# Designing a minibinder for a DUF192 protein

The target is a DUF192 domain-containing protein from Castellaniella.

Target sequence: MRLYCARSFAARLLGLRLWPDWGARPRGLLLPGCRAVHTLGLAQPVDLVFLDAAGRVVRVLPRVDPGRCVLCRRARAVVELPAGYCARRDWRAQVEAAWLGRKIVV

Starting binder: NEARERVDRAAERLMEALGSRDPNDPEIREQYLELIEEFEEAAAELPEDDARKYLAFAEMLRELIEEEEFEDEEDYQETIEEALELFARVKAIQ

Predicted complex (target, then binder):
Amino acid sequence: MRLYCARSFAARLLGLRLWPDWGARPRGLLLPGCRAVHTLGLAQPVDLVFLDAAGRVVRVLPRVDPGRCVLCRRARAVVELPAGYCARRDWRAQVEAAWLGRKIVV
Amino acid sequence: NEARERVDRAAERLMEALGSRDPNDPEIREQYLELIEEFEEAAAELPEDDARKYLAFAEMLRELIEEEEFEDEEDYQETIEEALELFARVKAIQ
Repeated sequence: MRLYCARSFAARLLGLRLWPDWGARPRGLLLPGCRAVHTLGLAQPVDLVFLDAAGRVVRVLPRVDPGRCVLCRRARAVVELPAGYCARRDWRAQVEAAWLGRKIVV
Repeated sequence: NEARERVDRAAERLMEALGSRDPNDPEIREQYLELIEEFEEAAAELPEDDARKYLAFAEMLRELIEEEEFEDEEDYQETIEEALELFARVKAIQ
């Protein structure tokens, strides 16, 4: 699992629309400093994972349809994942590890 | 244009009220729910695709205001600040 950081307003606005083809390797979009996210304009459902400041999972919303807005008060970051990723046995550990290894591609 | 101006005015009233104080007082909560309804009514006059984005945002706000009780003003203000930032992103969607 690999997380790409969405730091700009445009990246946060577009979300996973920037990377519509996930390929065989699971990838996710990390929105740092966020508690709220939308799924407007997406072509398909996504899994939403909300993280606290330490990168620990505080809420999971699997299979969120396009056209929704969601806020989680405890969150300090949001992760958008391909729908169904959170049904994997090790999904939580993979997301939390990917958050620790999140970077920094300049 | 005229419907868009009504939506903008309703949104401005709603966001200004939400930013002023938390809704733990039932009278304040009811006031905020009424402003959300006014916003929803104004948004419903827009073309369906535009209306849908605002109505999705309003649904999130309604759930927040109806079902959440805030322990302190700072937590409330941080939560509302994030909601306002989301609104800016929602409004920018074509």

All structures and binding outcomes here are computational predictions, not assay results.

## Candidate 1

Q: Binder Ala56, in helix 3, grazes target Leu40, Gly67 and Cys69. Is A56L predicted to bind more weakly than the starting design, the initial reference?

A: Yes, much more weakly. No reliable complex emerges. Leucine may be too bulky for a spot so close to the target.

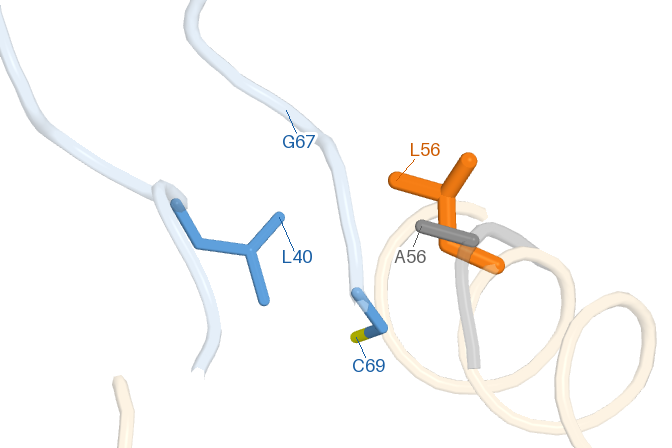
A56L beside target Leu40, Gly67 and Cys69, with the old side chain gray, the new one orange and target residues blue, as in all close-ups. Each close-up shows one of several predicted models, with close polar atoms joined by dashes; only those that persist from model to model count as bonds in the text.

## Candidate 2

Q: Binder Val90 rests on target Leu40, Ile93 touches target Leu13, His38 and Leu40, and Asp25 has no lasting contact. Would you expect D25N, V90I and I93L together to help engagement?

A: No, they are predicted to hinder it. Ile90 keeps Leu40 and Asn25 stays uninvolved, but Leu93 loses His38, and binder Phe57 leaves target Cys69. Side-chain shape may matter on this hydrophobic patch, though no mutation can be singled out.

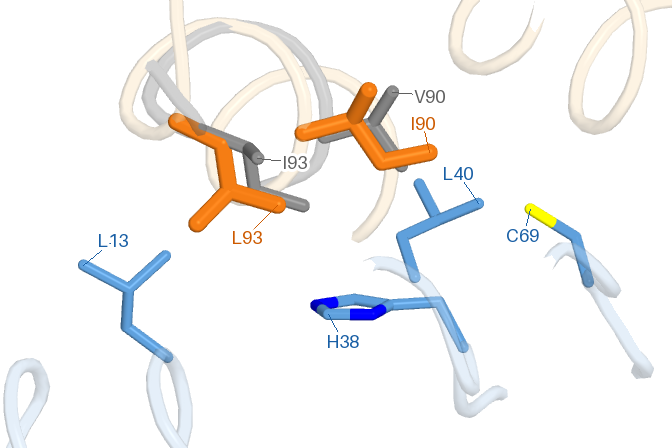
I93L and V90I with target Leu13, His38, Leu40 and Cys69.

## Candidate 3

Q: Binder Glu78, in helix 4, forms a salt bridge with target Arg35. What is the predicted binding outcome of E78D?

A: No meaningful shift. The shorter acid still reaches Arg35, which probably explains the tolerance, although binder Thr79 loses touch with target Arg73. The reference stays.

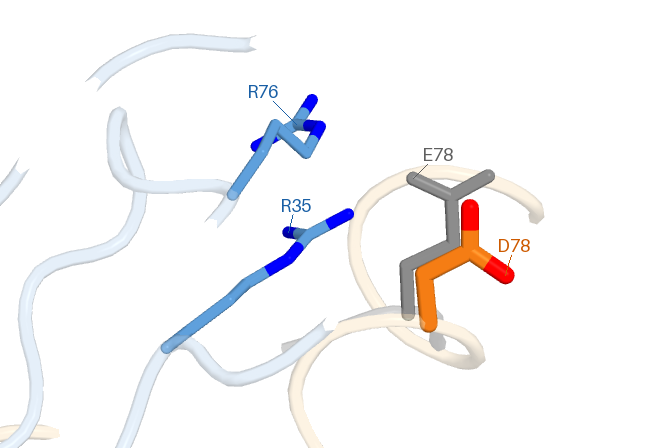
E78D with target Arg35 and Arg76.

## Candidate 4

Q: Binder Met60 lies on the target strand at Cys69, Val70 and Leu71. Binder Glu78 pairs with target Arg35, while Glu82 touches target Cys34 and Arg35 and hydrogen-bonds to the latter's backbone. Do M60F, E78Q and E82L strengthen or weaken the modelled complex?

A: Neither. Phe60 covers the same strand, Gln78 gives up the salt bridge, and Leu82 only leans on Arg35. Binder Val90 gains target His38, while binder Arg89 and Ala92 lose some packing. The lost polar contacts may be dispensable, or offset by other changes.

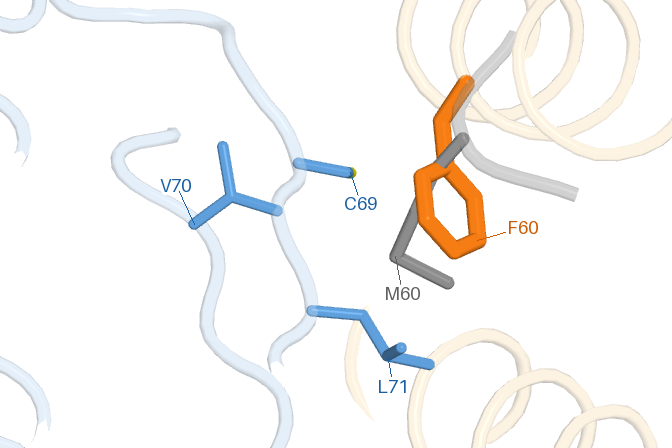
M60F against target Cys69, Val70 and Leu71.

## Candidate 5

Q: Binder Met60, in helix 3, covers target Cys69, Val70 and Leu71. Does M60W make this a weaker predicted binder?

A: Yes, far weaker, with no trustworthy placement on the target. Since phenylalanine fits in candidate 4, tryptophan's double ring probably exceeds the available room.

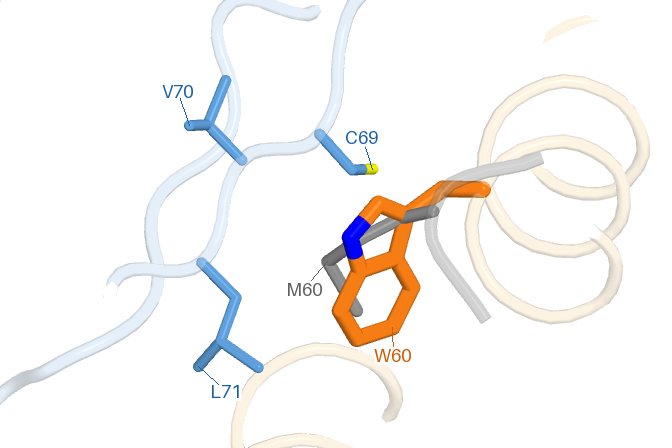
M60W with target Cys69, Val70 and Leu71.

## Candidate 6

Q: Binder Ile93, just past helix 4, contacts target Leu13, His38 and Leu40. Would you expect I93F to help engagement?

A: Yes, it is predicted to help, and this becomes the reference. Phe93 lies against Leu40 and Gly41, giving up Leu13 and His38 in this model. A flat ring may suit the backbone that glycine leaves exposed.

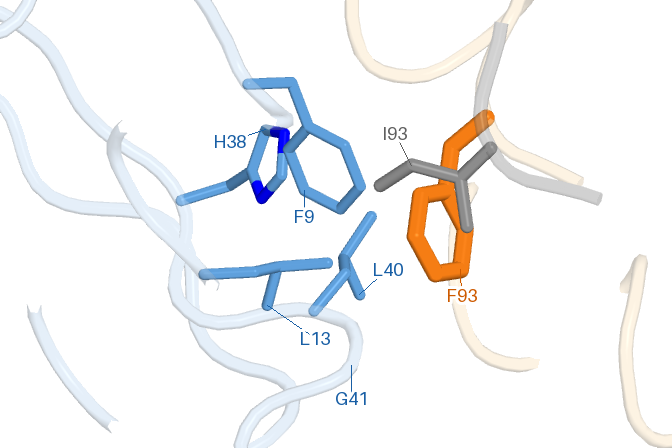
I93F with target Phe9, Leu13, His38, Leu40 and Gly41.

## Candidate 7

Q: In the reference, binder Glu82 leans on target Arg35, while binder Leu55 and Ala88 have no persistent contacts. What is the predicted outcome of L55Y, E82Q and A88L?

A: An improvement, and all three are carried forward. Gln82 hydrogen-bonds to the backbone of target Gly33 and Arg35 and packs against Cys34 and Arg35. Leu88 brushes target Phe9, Tyr55 makes no steady contact, and binder Asp75 gains a salt bridge to Arg35. Glutamine's amide can donate hydrogen bonds as well as accept them, which may suit this loop, but its contribution is not isolated.

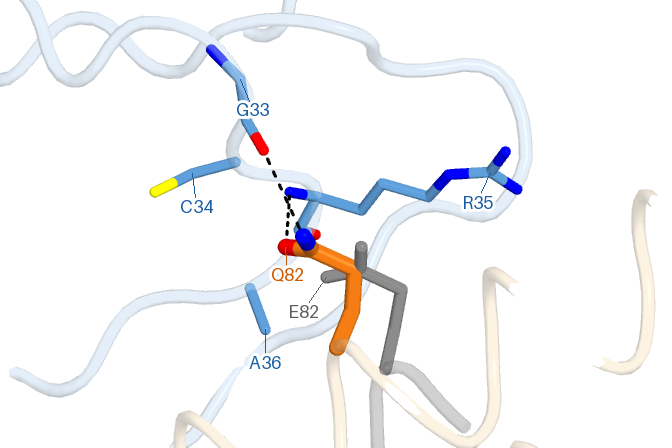
E82Q with target Gly33, Cys34, Arg35 and Ala36.

## Candidate 8

Q: Binder Thr79 hydrogen-bonds to target Arg35 and touches Leu71, Gln82 holds the target's Gly33–Arg35 loop, and Asp25 has no regular partner. Do D25S, T79V and Q82D strengthen or weaken the predicted complex?

A: Neither, so the reference stands. Val79 packs against target Arg35, Leu71 and Arg73, while Ser25 remains uninvolved. Asp82 trades backbone hydrogen bonds for a salt bridge to Arg35, and binder Asp75 loses its own. These exchanges may roughly cancel.

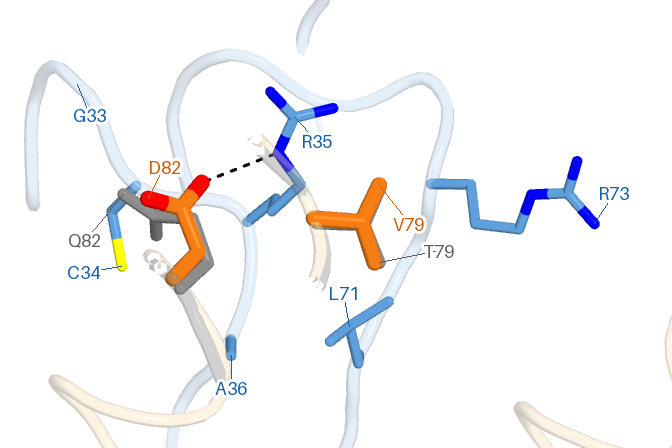
Q82D and T79V with target Gly33 to Ala36, Leu71 and Arg73.

## Candidate 9

Q: Binder Ala56 now sits against target Arg68. In a binder loop, Glu67 forms a salt bridge with target Arg73, and Phe70 rests on that arginine. Do A56L, E67L and F70Y weaken predicted binding?

A: Yes, greatly. Leu56 meets target Gly67 instead, Leu67 only skims Arg73, and Tyr70 keeps its contact. Candidate 1 makes crowding at position 56 the likeliest cause, though the lost charge may contribute.

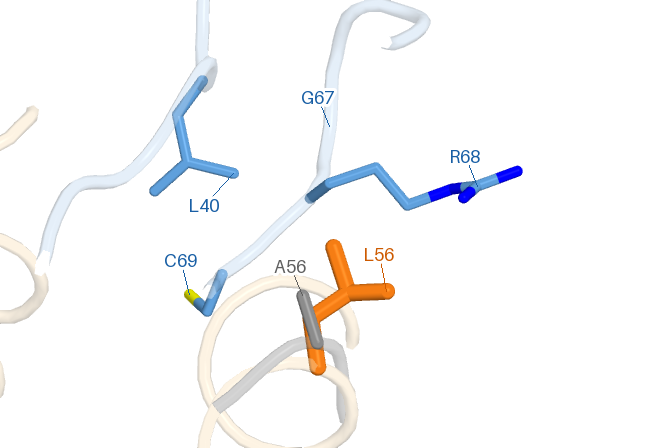
A56L with target Leu40, Gly67, Arg68 and Cys69.

## Candidate 10

Q: Binder Glu78 touches target Arg35, Ala92 touches target Phe9, and Phe93 now covers target Leu13, Leu40 and Gly41. Would you expect E78L, A92F and F93V to help engagement?

A: No, they are predicted to hinder it severely. The binder shifts, none of the new residues holds a steady contact, and binder Ala56 leaves target Arg68. Valine may be too small to replace the ring, or Phe92 too large for its site; the effects cannot be separated.

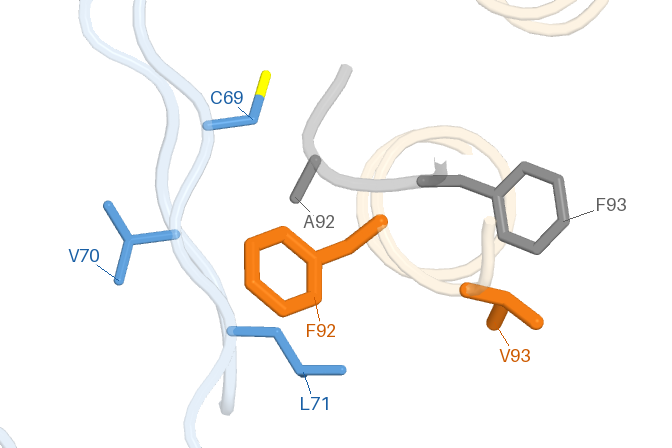
F93V and A92F with target Cys69, Val70 and Leu71, showing the old binder laid onto the new pose.

## Candidate 11

Q: Binder Thr79, in helix 4, hydrogen-bonds to target Arg35 and contacts Leu71. What is the predicted outcome of T79V alone?

A: No meaningful shift. The similarly shaped valine packs against both residues, suggesting that the hydroxyl is dispensable.

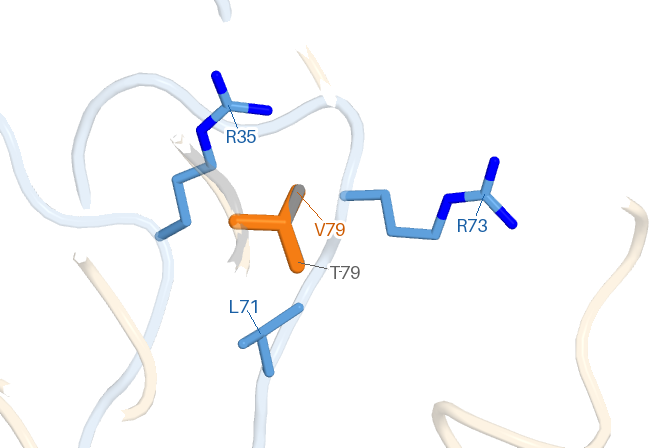
T79V with target Arg35, Leu71 and Arg73.

## Candidate 12

Q: Binder Lys53 rests on target Leu40, Met60 on target Cys69 to Leu71, and Thr79 on target Leu71, with a hydrogen bond to Arg35. Do K53F, M60T and T79Q strengthen or weaken the modelled complex?

A: They weaken it sharply, leaving no dependable binding mode. Threonine may underfill the methionine site, and the larger Phe53 or Gln79 may crowd the interface, but none is tested alone.

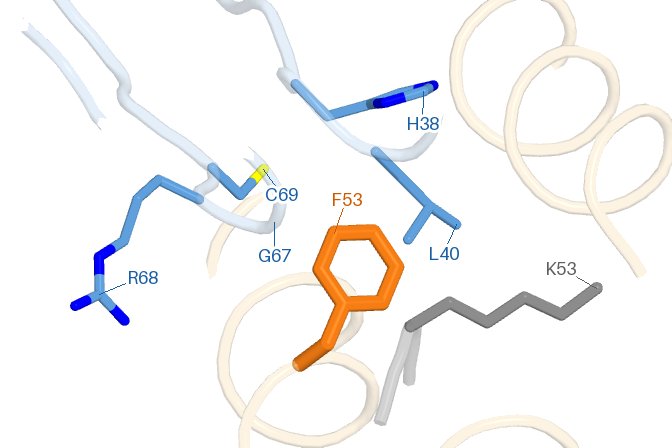
K53F with target His38, Leu40, Gly67, Arg68 and Cys69.

## Candidate 13

Q: Binder Ala42, in helix 2, has no lasting target contact. Does A42V make this a weaker predicted binder?

A: Not weaker, just equivalent. Val42 is also away from the interface, which probably explains the lack of effect.

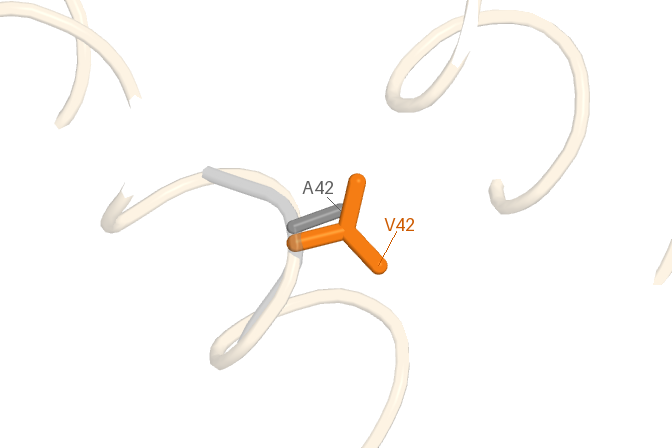
A42V, with no target residue close enough to draw.

## Candidate 14

Q: Binder Leu64, in helix 3, lies against target Arg73. Would you expect L64F to help engagement?

A: No, predicted engagement seems unaffected. Phe64 keeps Arg73 and also reaches target Leu71, so there appears to be room for a ring but little reward.

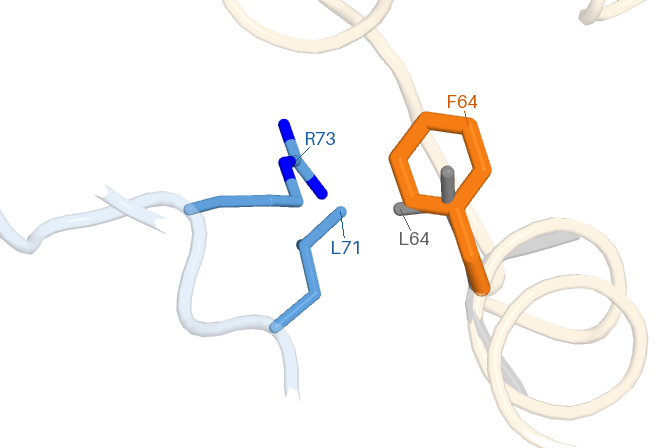
L64F with target Leu71 and Arg73.

## Candidate 15

Q: Binder Glu67 forms a salt bridge with target Arg73, Glu68 grazes that arginine, and Ala42 is away from the target. What is the predicted outcome of A42V, E67D and E68D?

A: No meaningful shift. Val42 stays uninvolved, and both shorter acids lose steady contact with Arg73. This salt bridge seems to add little, perhaps because water competes for it.

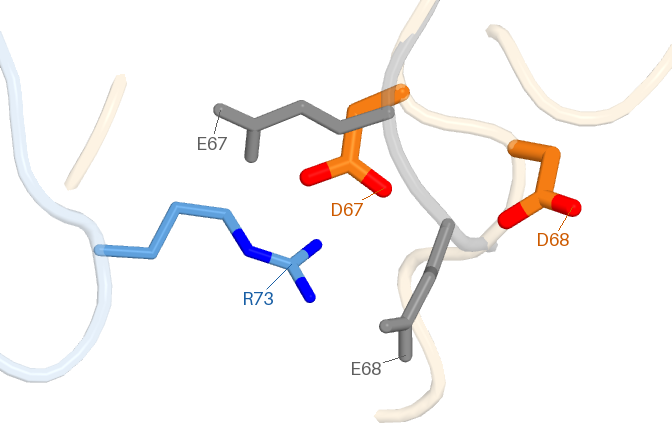
E68D and E67D with target Arg73.

## Candidate 16

Q: Binder Arg89, in helix 4, touches target Phe9, Arg12 and Leu13 and hydrogen-bonds to the backbone of target Ala36. Does R89A strengthen or weaken the predicted complex?

A: Neither. Ala89 just reaches target His38, and binder Val90 gains that contact, while binder Ala92 loses Phe9 and Phe93 loses Leu13. Removing a positive charge near Arg12 might compensate, but the contacts alone do not explain the tolerance.

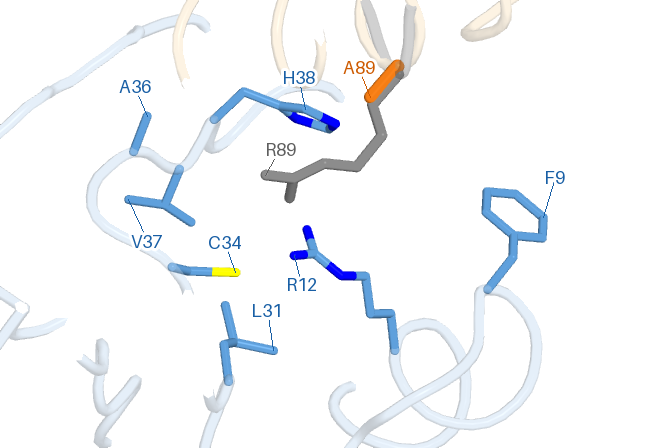
R89A with target Phe9, Arg12, Leu31, Cys34, Ala36, Val37 and His38.

## The best design

Candidate 7, carrying L55Y, E82Q, A88L and I93F, is the best overall. It has a confidently modelled interface and is predicted to bind better than the starting design.

Final sequence: NEARERVDRAAERLMEALGSRDPNDPEIREQYLELIEEFEEAAAELPEDDARKYYAFAEMLRELIEEEEFEDEEDYQETIEQALELFLRVKAFQ

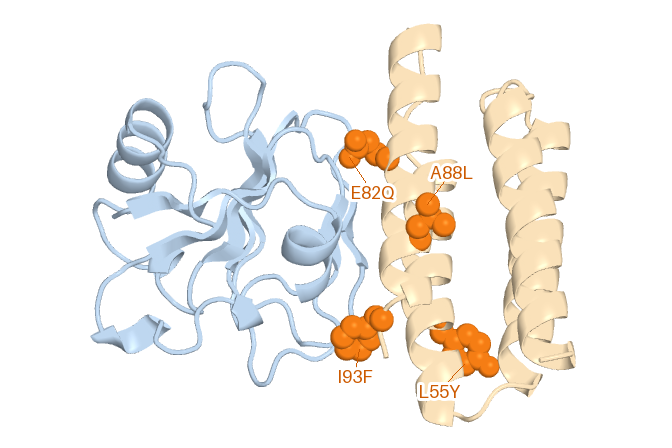
The final complex, with the target pale blue, the binder pale orange and side chains that differ from the start as orange spheres.

## What this target wants

The predictions favor hydrophobic side chains of the right size on binder helices 3 and 4 and just beyond. Phenylalanine at 93, over target Leu40 and Gly41, is the only isolated gain. Position 60 suits methionine, and apparently phenylalanine, against target Cys69 to Leu71, while position 56 favors small alanine. Binder Leu86 sits centrally on target Ala36 to His38 and Cys69, but is never varied.

Around target Arg35 and Arg73, the predictions are more permissive. Glutamine at binder position 82 belongs to an improved combination, position 79 accepts threonine or valine, and position 64 accepts leucine or phenylalanine. The salt bridges from binder positions 67 and 78 appear dispensable, as does binder Arg89.

The predictions argue against leucine at 56 and tryptophan at 60. Less certainly, because they appear only in combinations, they also disfavor threonine at 60 and leucine or valine at 93.